The starting design is a 113-residue nanobody that sits against a stretch of strands and loops on its target, a bacterial protein acetyllysine N-acetyltransferase.

Target: MTNKLDKIKSNIVKSAELISKSKKVVLMTGAGISVDSGIPTFQGTEGLWARFGKPKMNAFSEFIKNKDSWWDREINHQRSPYVMELRRAIEKAKPNDAHYAICDIQKLGKINHIITQNIDGLHIESGSKNVIEIHGNRNYLRCVDCENRYRFSSPIFEKPLPCSNCGGVIKYDSVMFGEPIPKLMLKNSKNAIKECDLLIIVGSSSTVRPAAGLSWIAKSDGAKLIEVNINDTKLSSECEIILRGSSTDILPKLYKEISSL

Starting nanobody: QVQLQESGGGLVQPGGSLRLSCAASGTTVGESYMGWYRQAPGKERELVASISPKGLILYAESVEGRFTISRDNVKNTLYLQMNSLKPEDTAMYYCRDFDSGSWGQGTQVTVSS

In silico complex, binder last:
Amino acid sequence: MTNKLDKIKSNIVKSAELISKSKKVVLMTGAGISVDSGIPTFQGTEGLWARFGKPKMNAFSEFIKNKDSWWDREINHQRSPYVMELRRAIEKAKPNDAHYAICDIQKLGKINHIITQNIDGLHIESGSKNVIEIHGNRNYLRCVDCENRYRFSSPIFEKPLPCSNCGGVIKYDSVMFGEPIPKLMLKNSKNAIKECDLLIIVGSSSTVRPAAGLSWIAKSDGAKLIEVNINDTKLSSECEIILRGSSTDILPKLYKEISSL
Amino acid sequence: QVQLQESGGGLVQPGGSLRLSCAASGTTVGESYMGWYRQAPGKERELVASISPKGLILYAESVEGRFTISRDNVKNTLYLQMNSLKPEDTAMYYCRDFDSGSWGQGTQVTVSS
Repeated sequence: MTNKLDKIKSNIVKSAELISKSKKVVLMTGAGISVDSGIPTFQGTEGLWARFGKPKMNAFSEFIKNKDSWWDREINHQRSPYVMELRRAIEKAKPNDAHYAICDIQKLGKINHIITQNIDGLHIESGSKNVIEIHGNRNYLRCVDCENRYRFSSPIFEKPLPCSNCGGVIKYDSVMFGEPIPKLMLKNSKNAIKECDLLIIVGSSSTVRPAAGLSWIAKSDGAKLIEVNINDTKLSSECEIILRGSSTDILPKLYKEISSL
Repeated sequence: QVQLQESGGGLVQPGGSLRLSCAASGTTVGESYMGWYRQAPGKERELVASISPKGLILYAESVEGRFTISRDNVKNTLYLQMNSLKPEDTAMYYCRDFDSGSWGQGTQVTVSS
């Protein structure tokens, strides 16, 4: 116990020093950062897939093929149990101490961009800036054709009109299984990673594209990696520093160490 | 025939507020899909906000949190409350009835110091 605590404390100090010396720091977050906000993960023994089964990987093509019936099922609350559980959890969730710590570190000028796989909006809600929601945001609709986004503040209870800008197909902004990442979002993510000299990866298994691909691009371009995760990942052996622990335990301590420099 | 008449535009300082009105005839505002668009000089006309007959409201990302669409079905009038106005909100604002495809003549909003 004491030896593990000393190692974690040492690695937090090293991480704070590395962050302070770096010119362009990018943070990448996955589902793990939102667990303490009450949002379930997809993978793992308690994840949605273990409890409800995996969804089919053709969700986007089925949507495009059958968009009217898709919206009919949506407005009549005829979604799978895992979708309904995820939506309820996101509706109740508030930013946790990890989200606020990231915002505080950014206010010190120490994080240039945040790229998140999460659709929960909690980075923005905590006050963070320069947030790239690479899989979209649950509070927006998006046109598939022109990529314009439209904010809604209540559940969608009727089929939206075709895109007001181009007449194209409207869907939730959230990226569906089988859907390519929107072009602008992918471009912004690649630009954020470009010339990054430090990438901090928080609560991500590093297996979901394109986020997994962005981490390898940063590494191949010479960025150092810091990992914050309770578990080993495929990127762990490539990381300069590993902070093994929950996001809500590690990130506030990292903020305090950075702020003391 | 659907007729839409906007009013309430004008000159306002940054941070100020305006309320636009769209008086409608030949259509029922509460039973039609209605919206506000704007067109800045040299730009394409863009949606600002829309409201469906059942009350589904959408806002353009650029006006989130600052603008509020509403309607008065008794007066048959659509409204746009614009708060925290910015110079980039300067545009001609148009009311639209999506069901008929009709547009109003527009009302100018100018935000400058």

Numbering runs sequentially along each chain, without an antibody scheme. The binder's CDR2 supplies much of the interface: Ser52, Lys54 and Leu56 meet the target loop around Glu158, Leu58 rests on the target's Leu141 and Phe152, and Tyr59 pairs with a target strand. Framework residues Glu61 and Glu64 form salt bridges with the target's Arg149 and Arg151, while the binder's Tyr33 and Phe98 lean on target Leu161.

All structures and binding outcomes here are computed, not measured. Each mutant is built from, and compared with, the best design so far, called the working design.

## Tyr59 to glycine

The binder's Tyr59 shares a backbone hydrogen bond with target Arg151. Would Y59G make a stronger or a weaker candidate for binding?

Neither; the two are predicted to be about equivalent, and Tyr59 stays. Glycine keeps the bond, which needs no side chain.

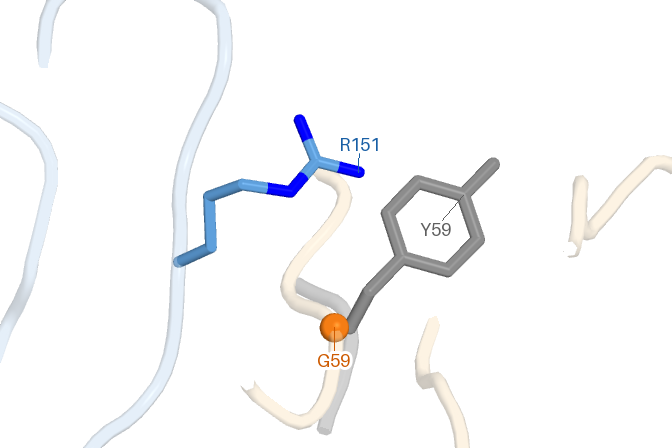
Y59G beside target Arg151, with the old side chain in gray, the new residue in orange and the target in blue. In every panel, a dashed line is a polar contact in that particular model; the text goes by what most predictions agree on, which may be fewer bonds.

## Leu56 to tyrosine

Leu56 lies against the target's Ile156, Phe157 and Glu158. What does L56Y do to the interaction?

It loosens the modelled interaction greatly and is dropped. The mutant cannot be placed reliably on the target, perhaps because the ring fits poorly against this loop.

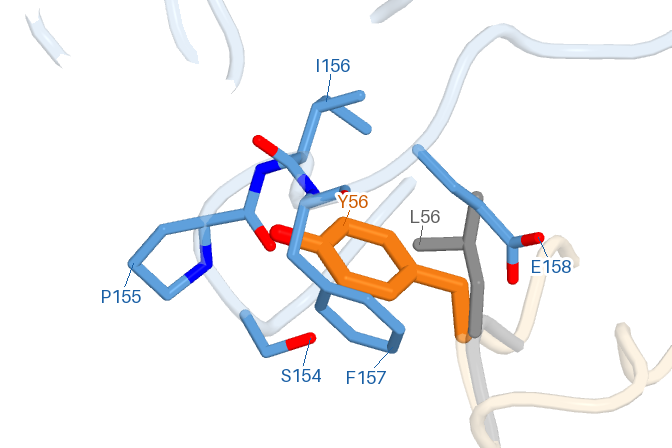
L56Y laid onto the earlier design's pose, near target Ile156, Phe157 and Glu158.

## Asp99 to asparagine

Asp99, in CDR3, has no consistent contact with the target. What does D99N do to affinity?

It raises predicted affinity, so D99N enters the working design. The mutation removes a negative charge, but Asn99 finds no regular partner either, leaving the gain unexplained.

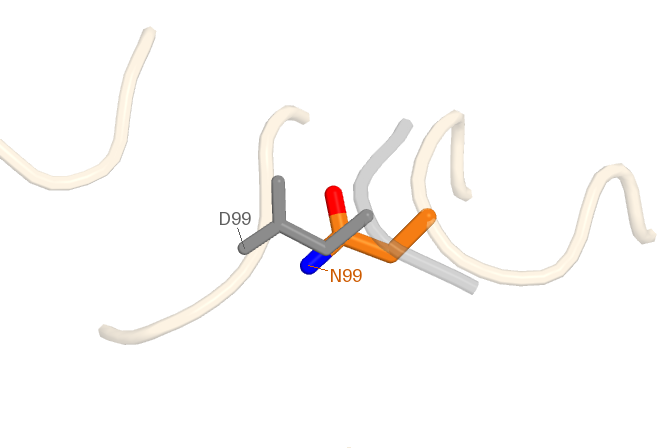
D99N, with no target residue close enough to draw.

## Leu56 to proline

Leu56 now touches the target's Phe157 and Glu158. Does L56P help or harm binding?

It harms predicted binding badly, and leucine stays. No dependable binding arrangement emerges. Proline restricts the backbone and lacks leucine's reach, either of which could spoil the fit.

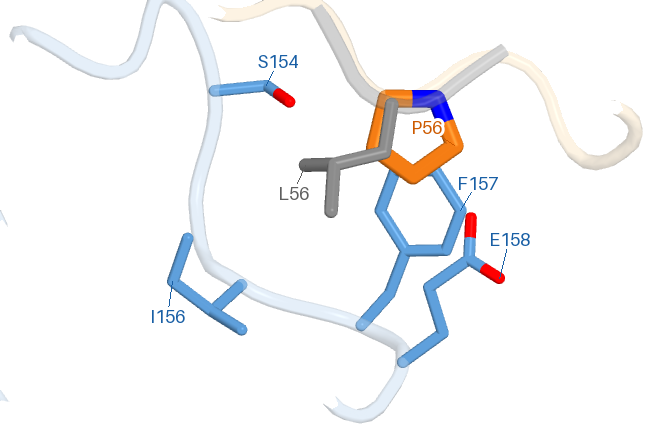
L56P laid onto the earlier design's pose, near target Ile156, Phe157 and Glu158.

## Ile57 to threonine

Ile57 only grazes the target's Arg151, Phe152 and Ser153. Does binding rise after I57T?

No, computed binding falls, and the mutant is set aside. Thr57 gains a hydrogen bond to target Ser153 and the binder's Leu56 picks up target Ile156, so the contacts do not account for the decline.

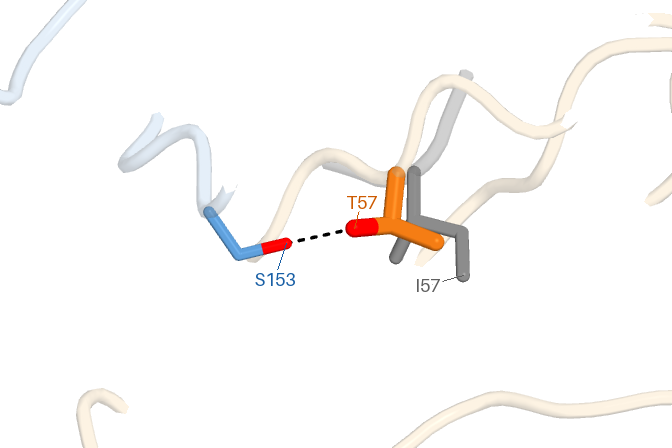
I57T beside target Ser153.

## Ser52 to asparagine

Ser52 makes a hydrogen bond to the target's Glu158. Does S52N favor or disfavor binding?

The prediction strongly disfavors it, so it is not kept. How this mutant sits is uncertain, but the longer side chain may crowd the target loop.

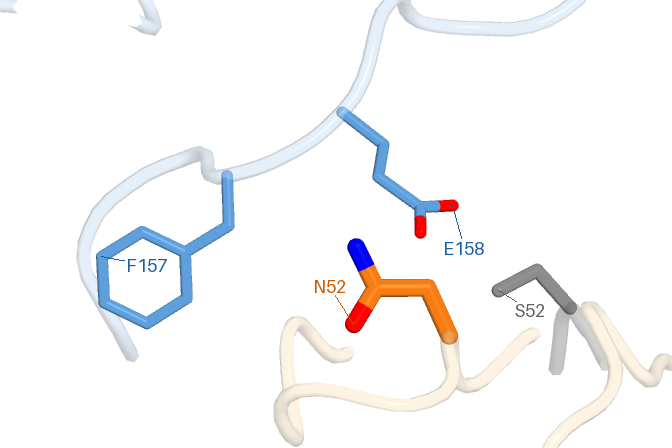
S52N near target Phe157 and Glu158.

## Glu31 to lysine, Ser52 to glycine

Glu31, in CDR1, has no regular target partner, while Ser52 bonds to target Glu158. Would E31K with S52G make a stronger or a weaker candidate?

Much stronger, by prediction, and both mutations join the working design. Lys31 still has no partner, and Gly52 only brushes Glu158. Around them, however, Tyr33 gains a hydrogen bond to the backbone of target Lys159, Pro53 settles against target Glu158, and the Lys54 backbone bonds to that same glutamate.

Removing the serine side chain may let CDR2 nestle closer, though the charge reversal at position 31 could also contribute. Neither mutation is tested alone.

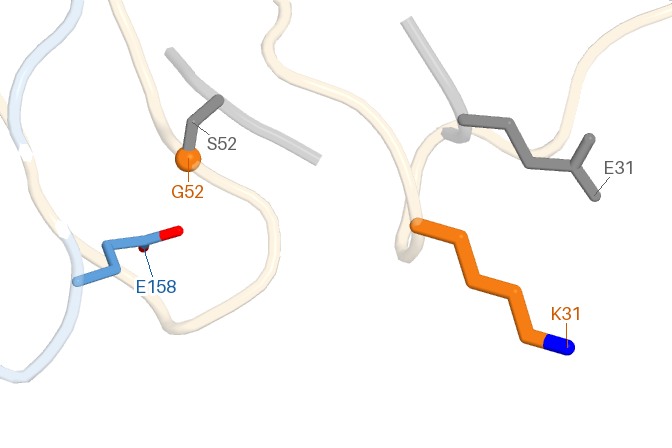
S52G and E31K, with target Glu158.

## Tyr59 to glutamate

Tyr59 still pairs with the backbone of target Arg151. What does Y59E do to the interaction?

Nothing notable; the modelled interaction holds, and the working design is unchanged. Glu59 keeps the backbone bond, which seems to be this position's main contribution. The binder's Glu64 loses its salt bridge to target Arg151 and its packing against that residue and target Tyr140, at no evident net cost.

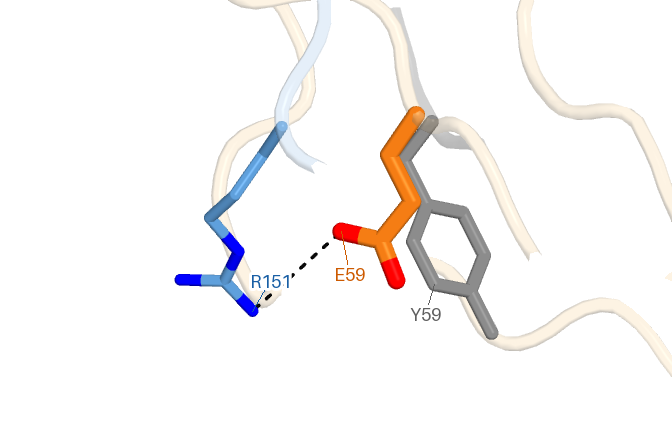
Y59E beside target Arg151.

## Pro53 to lysine

Pro53 rests against the target's Glu158. What does P53K do to affinity?

It lowers expected affinity, so proline stays. Lys53 bonds to Glu158 through its backbone, without forming a salt bridge. The binder's Tyr37 gains contact with target Ser164, but Tyr33 and Ile57 lose their hydrogen bonds to target Lys159 and Ser153, respectively. Proline's rigidity may hold CDR2 in a shape that supports those bonds.

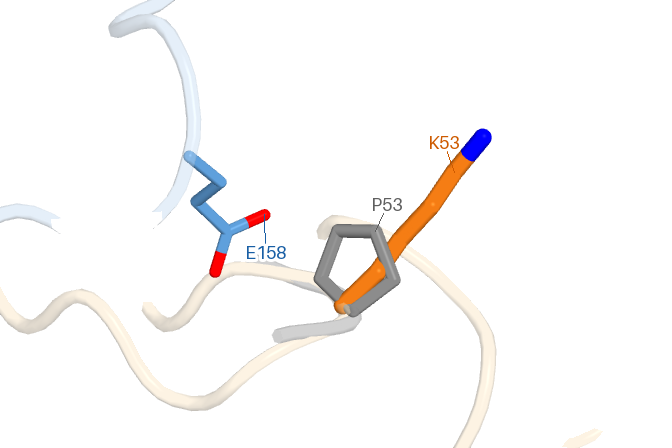
P53K beside target Glu158.

## Gly52 to lysine

Gly52 makes only glancing contact with target Glu158. Does G52K help or harm binding?

It harms computed binding severely and is discarded, with no trustworthy placement on the target. As with asparagine, lack of room is a plausible cause, outweighing any attraction to the glutamate.

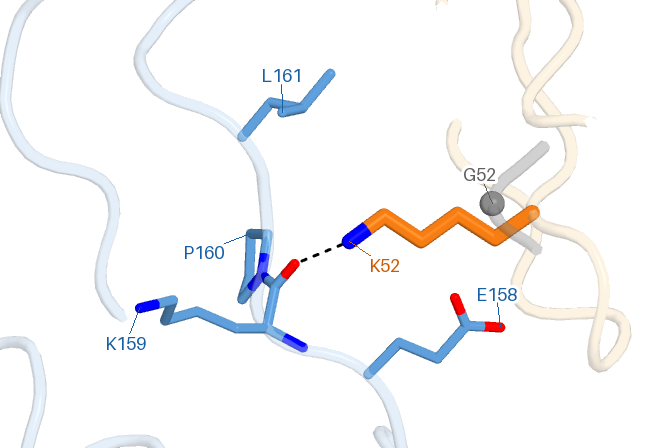
G52K near target Glu158, Lys159, Pro160 and Leu161.

## Ser32 to asparagine

Ser32, in CDR1, makes no lasting contact with the target. Does binding rise after S32N?

No, predicted binding stays flat, and serine remains. Asn32 does not engage the target either, which probably explains the indifference.

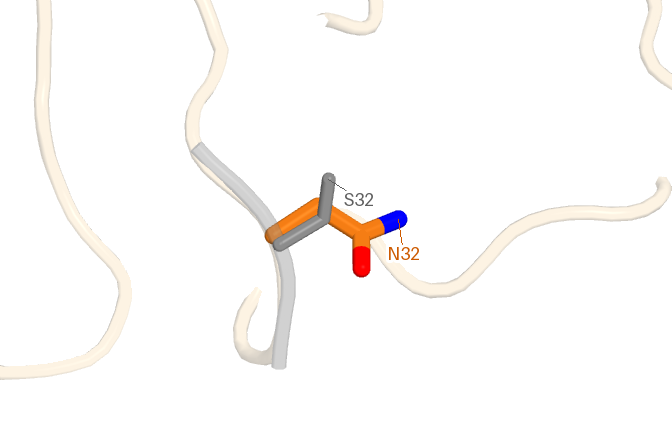
S32N, with no target residue close enough to draw.

## Ile57 to glutamine

In the working design, Ile57 hydrogen-bonds to target Ser153 through its backbone. Does I57Q favor or disfavor binding?

It does neither in the prediction, so Ile57 stays. Gln57 keeps the bonds and adds packing against Ser153, suggesting that extra side-chain contact here buys little.

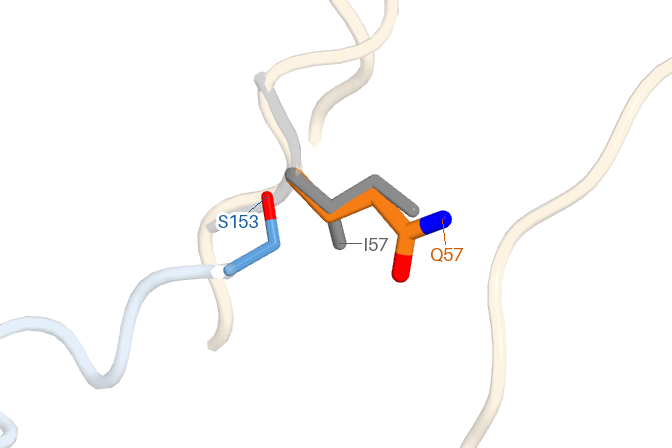
I57Q beside target Ser153.

## Ile57 to leucine, Leu58 to phenylalanine

Ile57 bonds to target Ser153, and Leu58 sits among the target's Leu141, Tyr150 and Phe152. Would I57L with L58F make a stronger or a weaker candidate?

Far weaker, as modelled, and the pair is dropped. Both positions keep their partners, and Leu57 adds packing against Ser153. Nearby, Lys54 gains contact with target Phe157 while Leu56 loses target Ile156. The larger ring might nudge CDR2 out of place, but the two mutations' effects cannot be separated.

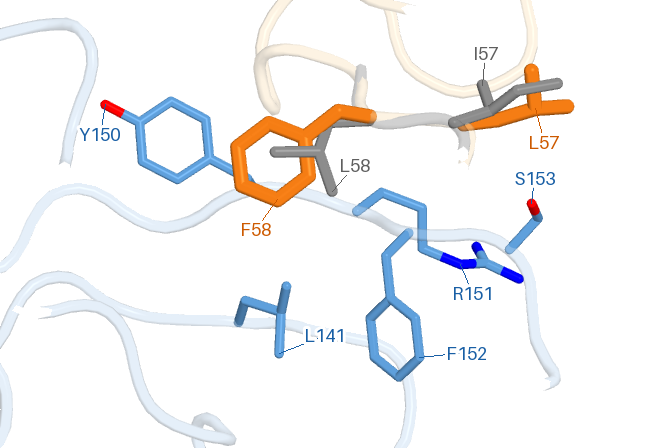
I57L and L58F near target Leu141, Tyr150, Phe152 and Ser153.

## Ile57 to valine

Ile57 again starts with its backbone bonded to target Ser153. What does I57V do to the interaction?

Very little; the predicted interaction holds, and isoleucine is retained. Val57 keeps the backbone-to-backbone bond, though not the other bond to Ser153. With valine and glutamine both tolerated, neither branching nor polarity alone explains the setback with threonine.

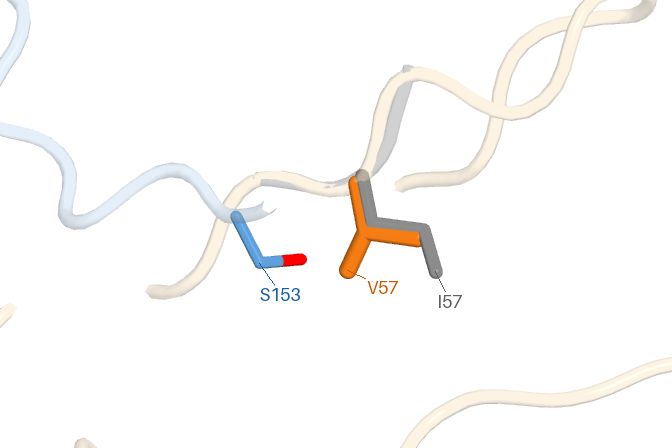
I57V beside target Ser153.

## Leu56 to glutamate

Leu56 nestles against the target's Ile156, Glu158 and Pro160, and its backbone bonds to Glu158. What does L56E do to affinity?

It lowers computed affinity sharply and is rejected. The mutant has no well-defined position on the target. A negative charge is probably unwelcome among nonpolar side chains and next to another glutamate.

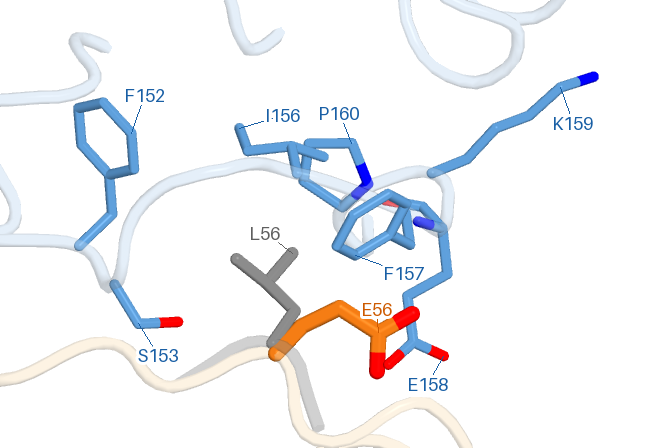
L56E laid onto the earlier design's pose, near target Ile156, Glu158 and Pro160.

## Pro53 to serine, Leu56 to valine

Pro53 and Leu56 both touch target Glu158, and Leu56 also reaches target Ile156 and Pro160. Does P53S with L56V help or harm binding?

The pair harms predicted binding greatly and is not kept. Ser53 hydrogen-bonds to Glu158, Val56 trades Pro160 for target Phe157, and Lys54 also meets Phe157. Meanwhile, Tyr33 and Ile57 lose their bonds to target Lys159 and Ser153. The same losses follow P53K, hinting at a role for the proline, although the shorter valine may share the blame.

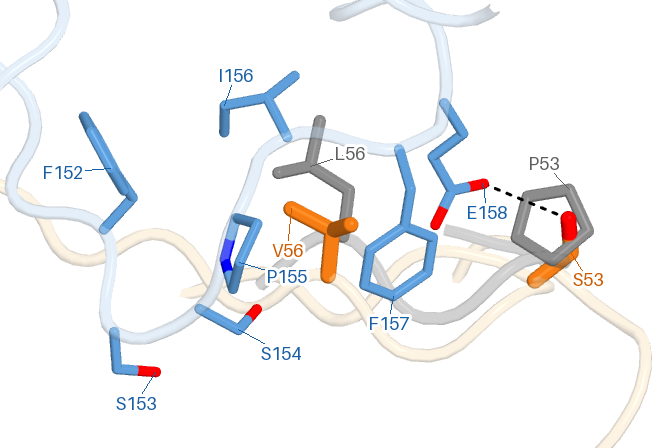
P53S and L56V near target Ser153, Ile156, Phe157 and Glu158.

## Gly55 to serine, Phe98 to leucine

Gly55 bonds through its backbone to the target's Ser153 and Glu158, and Phe98 leans on target Leu161. Does binding rise after G55S with F98L?

No, modelled binding stays level, and the working design stands. Ser55 keeps the backbone bonds and Leu98 still reaches Leu161, so each seems able to do its predecessor's job.

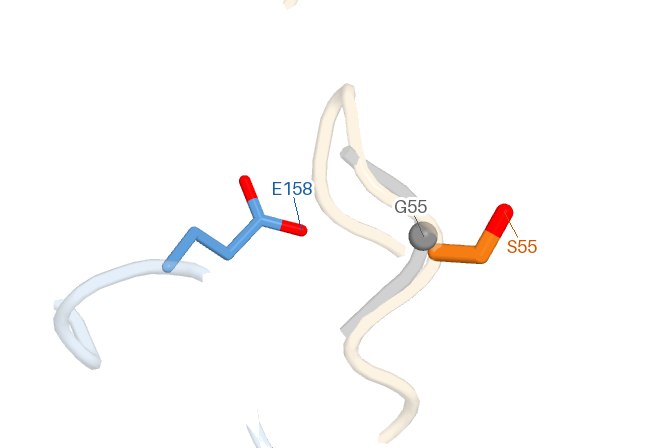
G55S beside target Glu158.

## What this target wants

The best design overall carries E31K, S52G and D99N, and is predicted to bind far better than the starting nanobody.

Final sequence: QVQLQESGGGLVQPGGSLRLSCAASGTTVGKSYMGWYRQAPGKERELVASIGPKGLILYAESVEGRFTISRDNVKNTLYLQMNSLKPEDTAMYYCRDFNSGSWGQGTQVTVSS

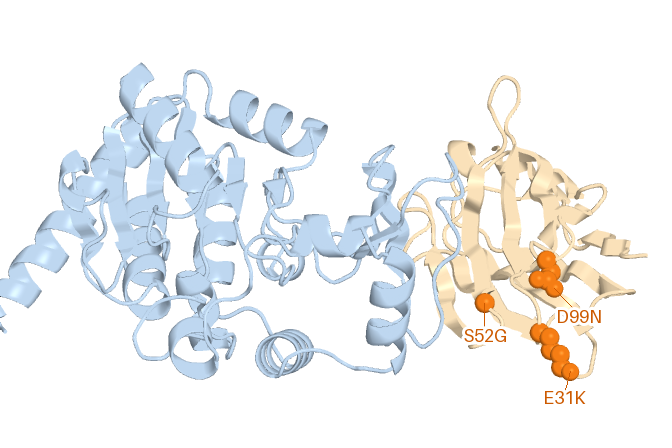
The final complex, with the target in pale blue, the binder in pale orange and side chains that differ from the start as orange spheres.

The predictions favor a CDR2 that fits closely enough to bond through its backbone. Binder positions 54 to 56 engage target Glu158 this way, positions 55 and 57 engage target Ser153, and position 59 pairs with target Arg151. Glycine at 52 and proline at 53 appear to support that fit. Side chains matter less at 59, and 57 accepts isoleucine, valine or glutamine.

For packing, the predictions favor leucine at 56 against the target's Ile156 and Pro160, and leucine at 58 against its Leu141, Tyr150 and Phe152. The binder's Tyr33 and a hydrophobic residue at 98 cover target Leu161. In the framework, Leu47 meets target Tyr150 and Ser164, and Glu61 and Glu64 face the target's arginines, though none of these is mutated here. Lys31 and Asn99 are worth keeping, even without a clear structural role.

The changes to avoid, by prediction, are larger side chains at 52, replacing Pro53, threonine at 57, the I57L and L58F pair, and tyrosine, proline or glutamate at 56. Preserving the shape of CDR2 appears to count for more than adding a hydrogen bond or placing a positive charge beside the target's Glu158.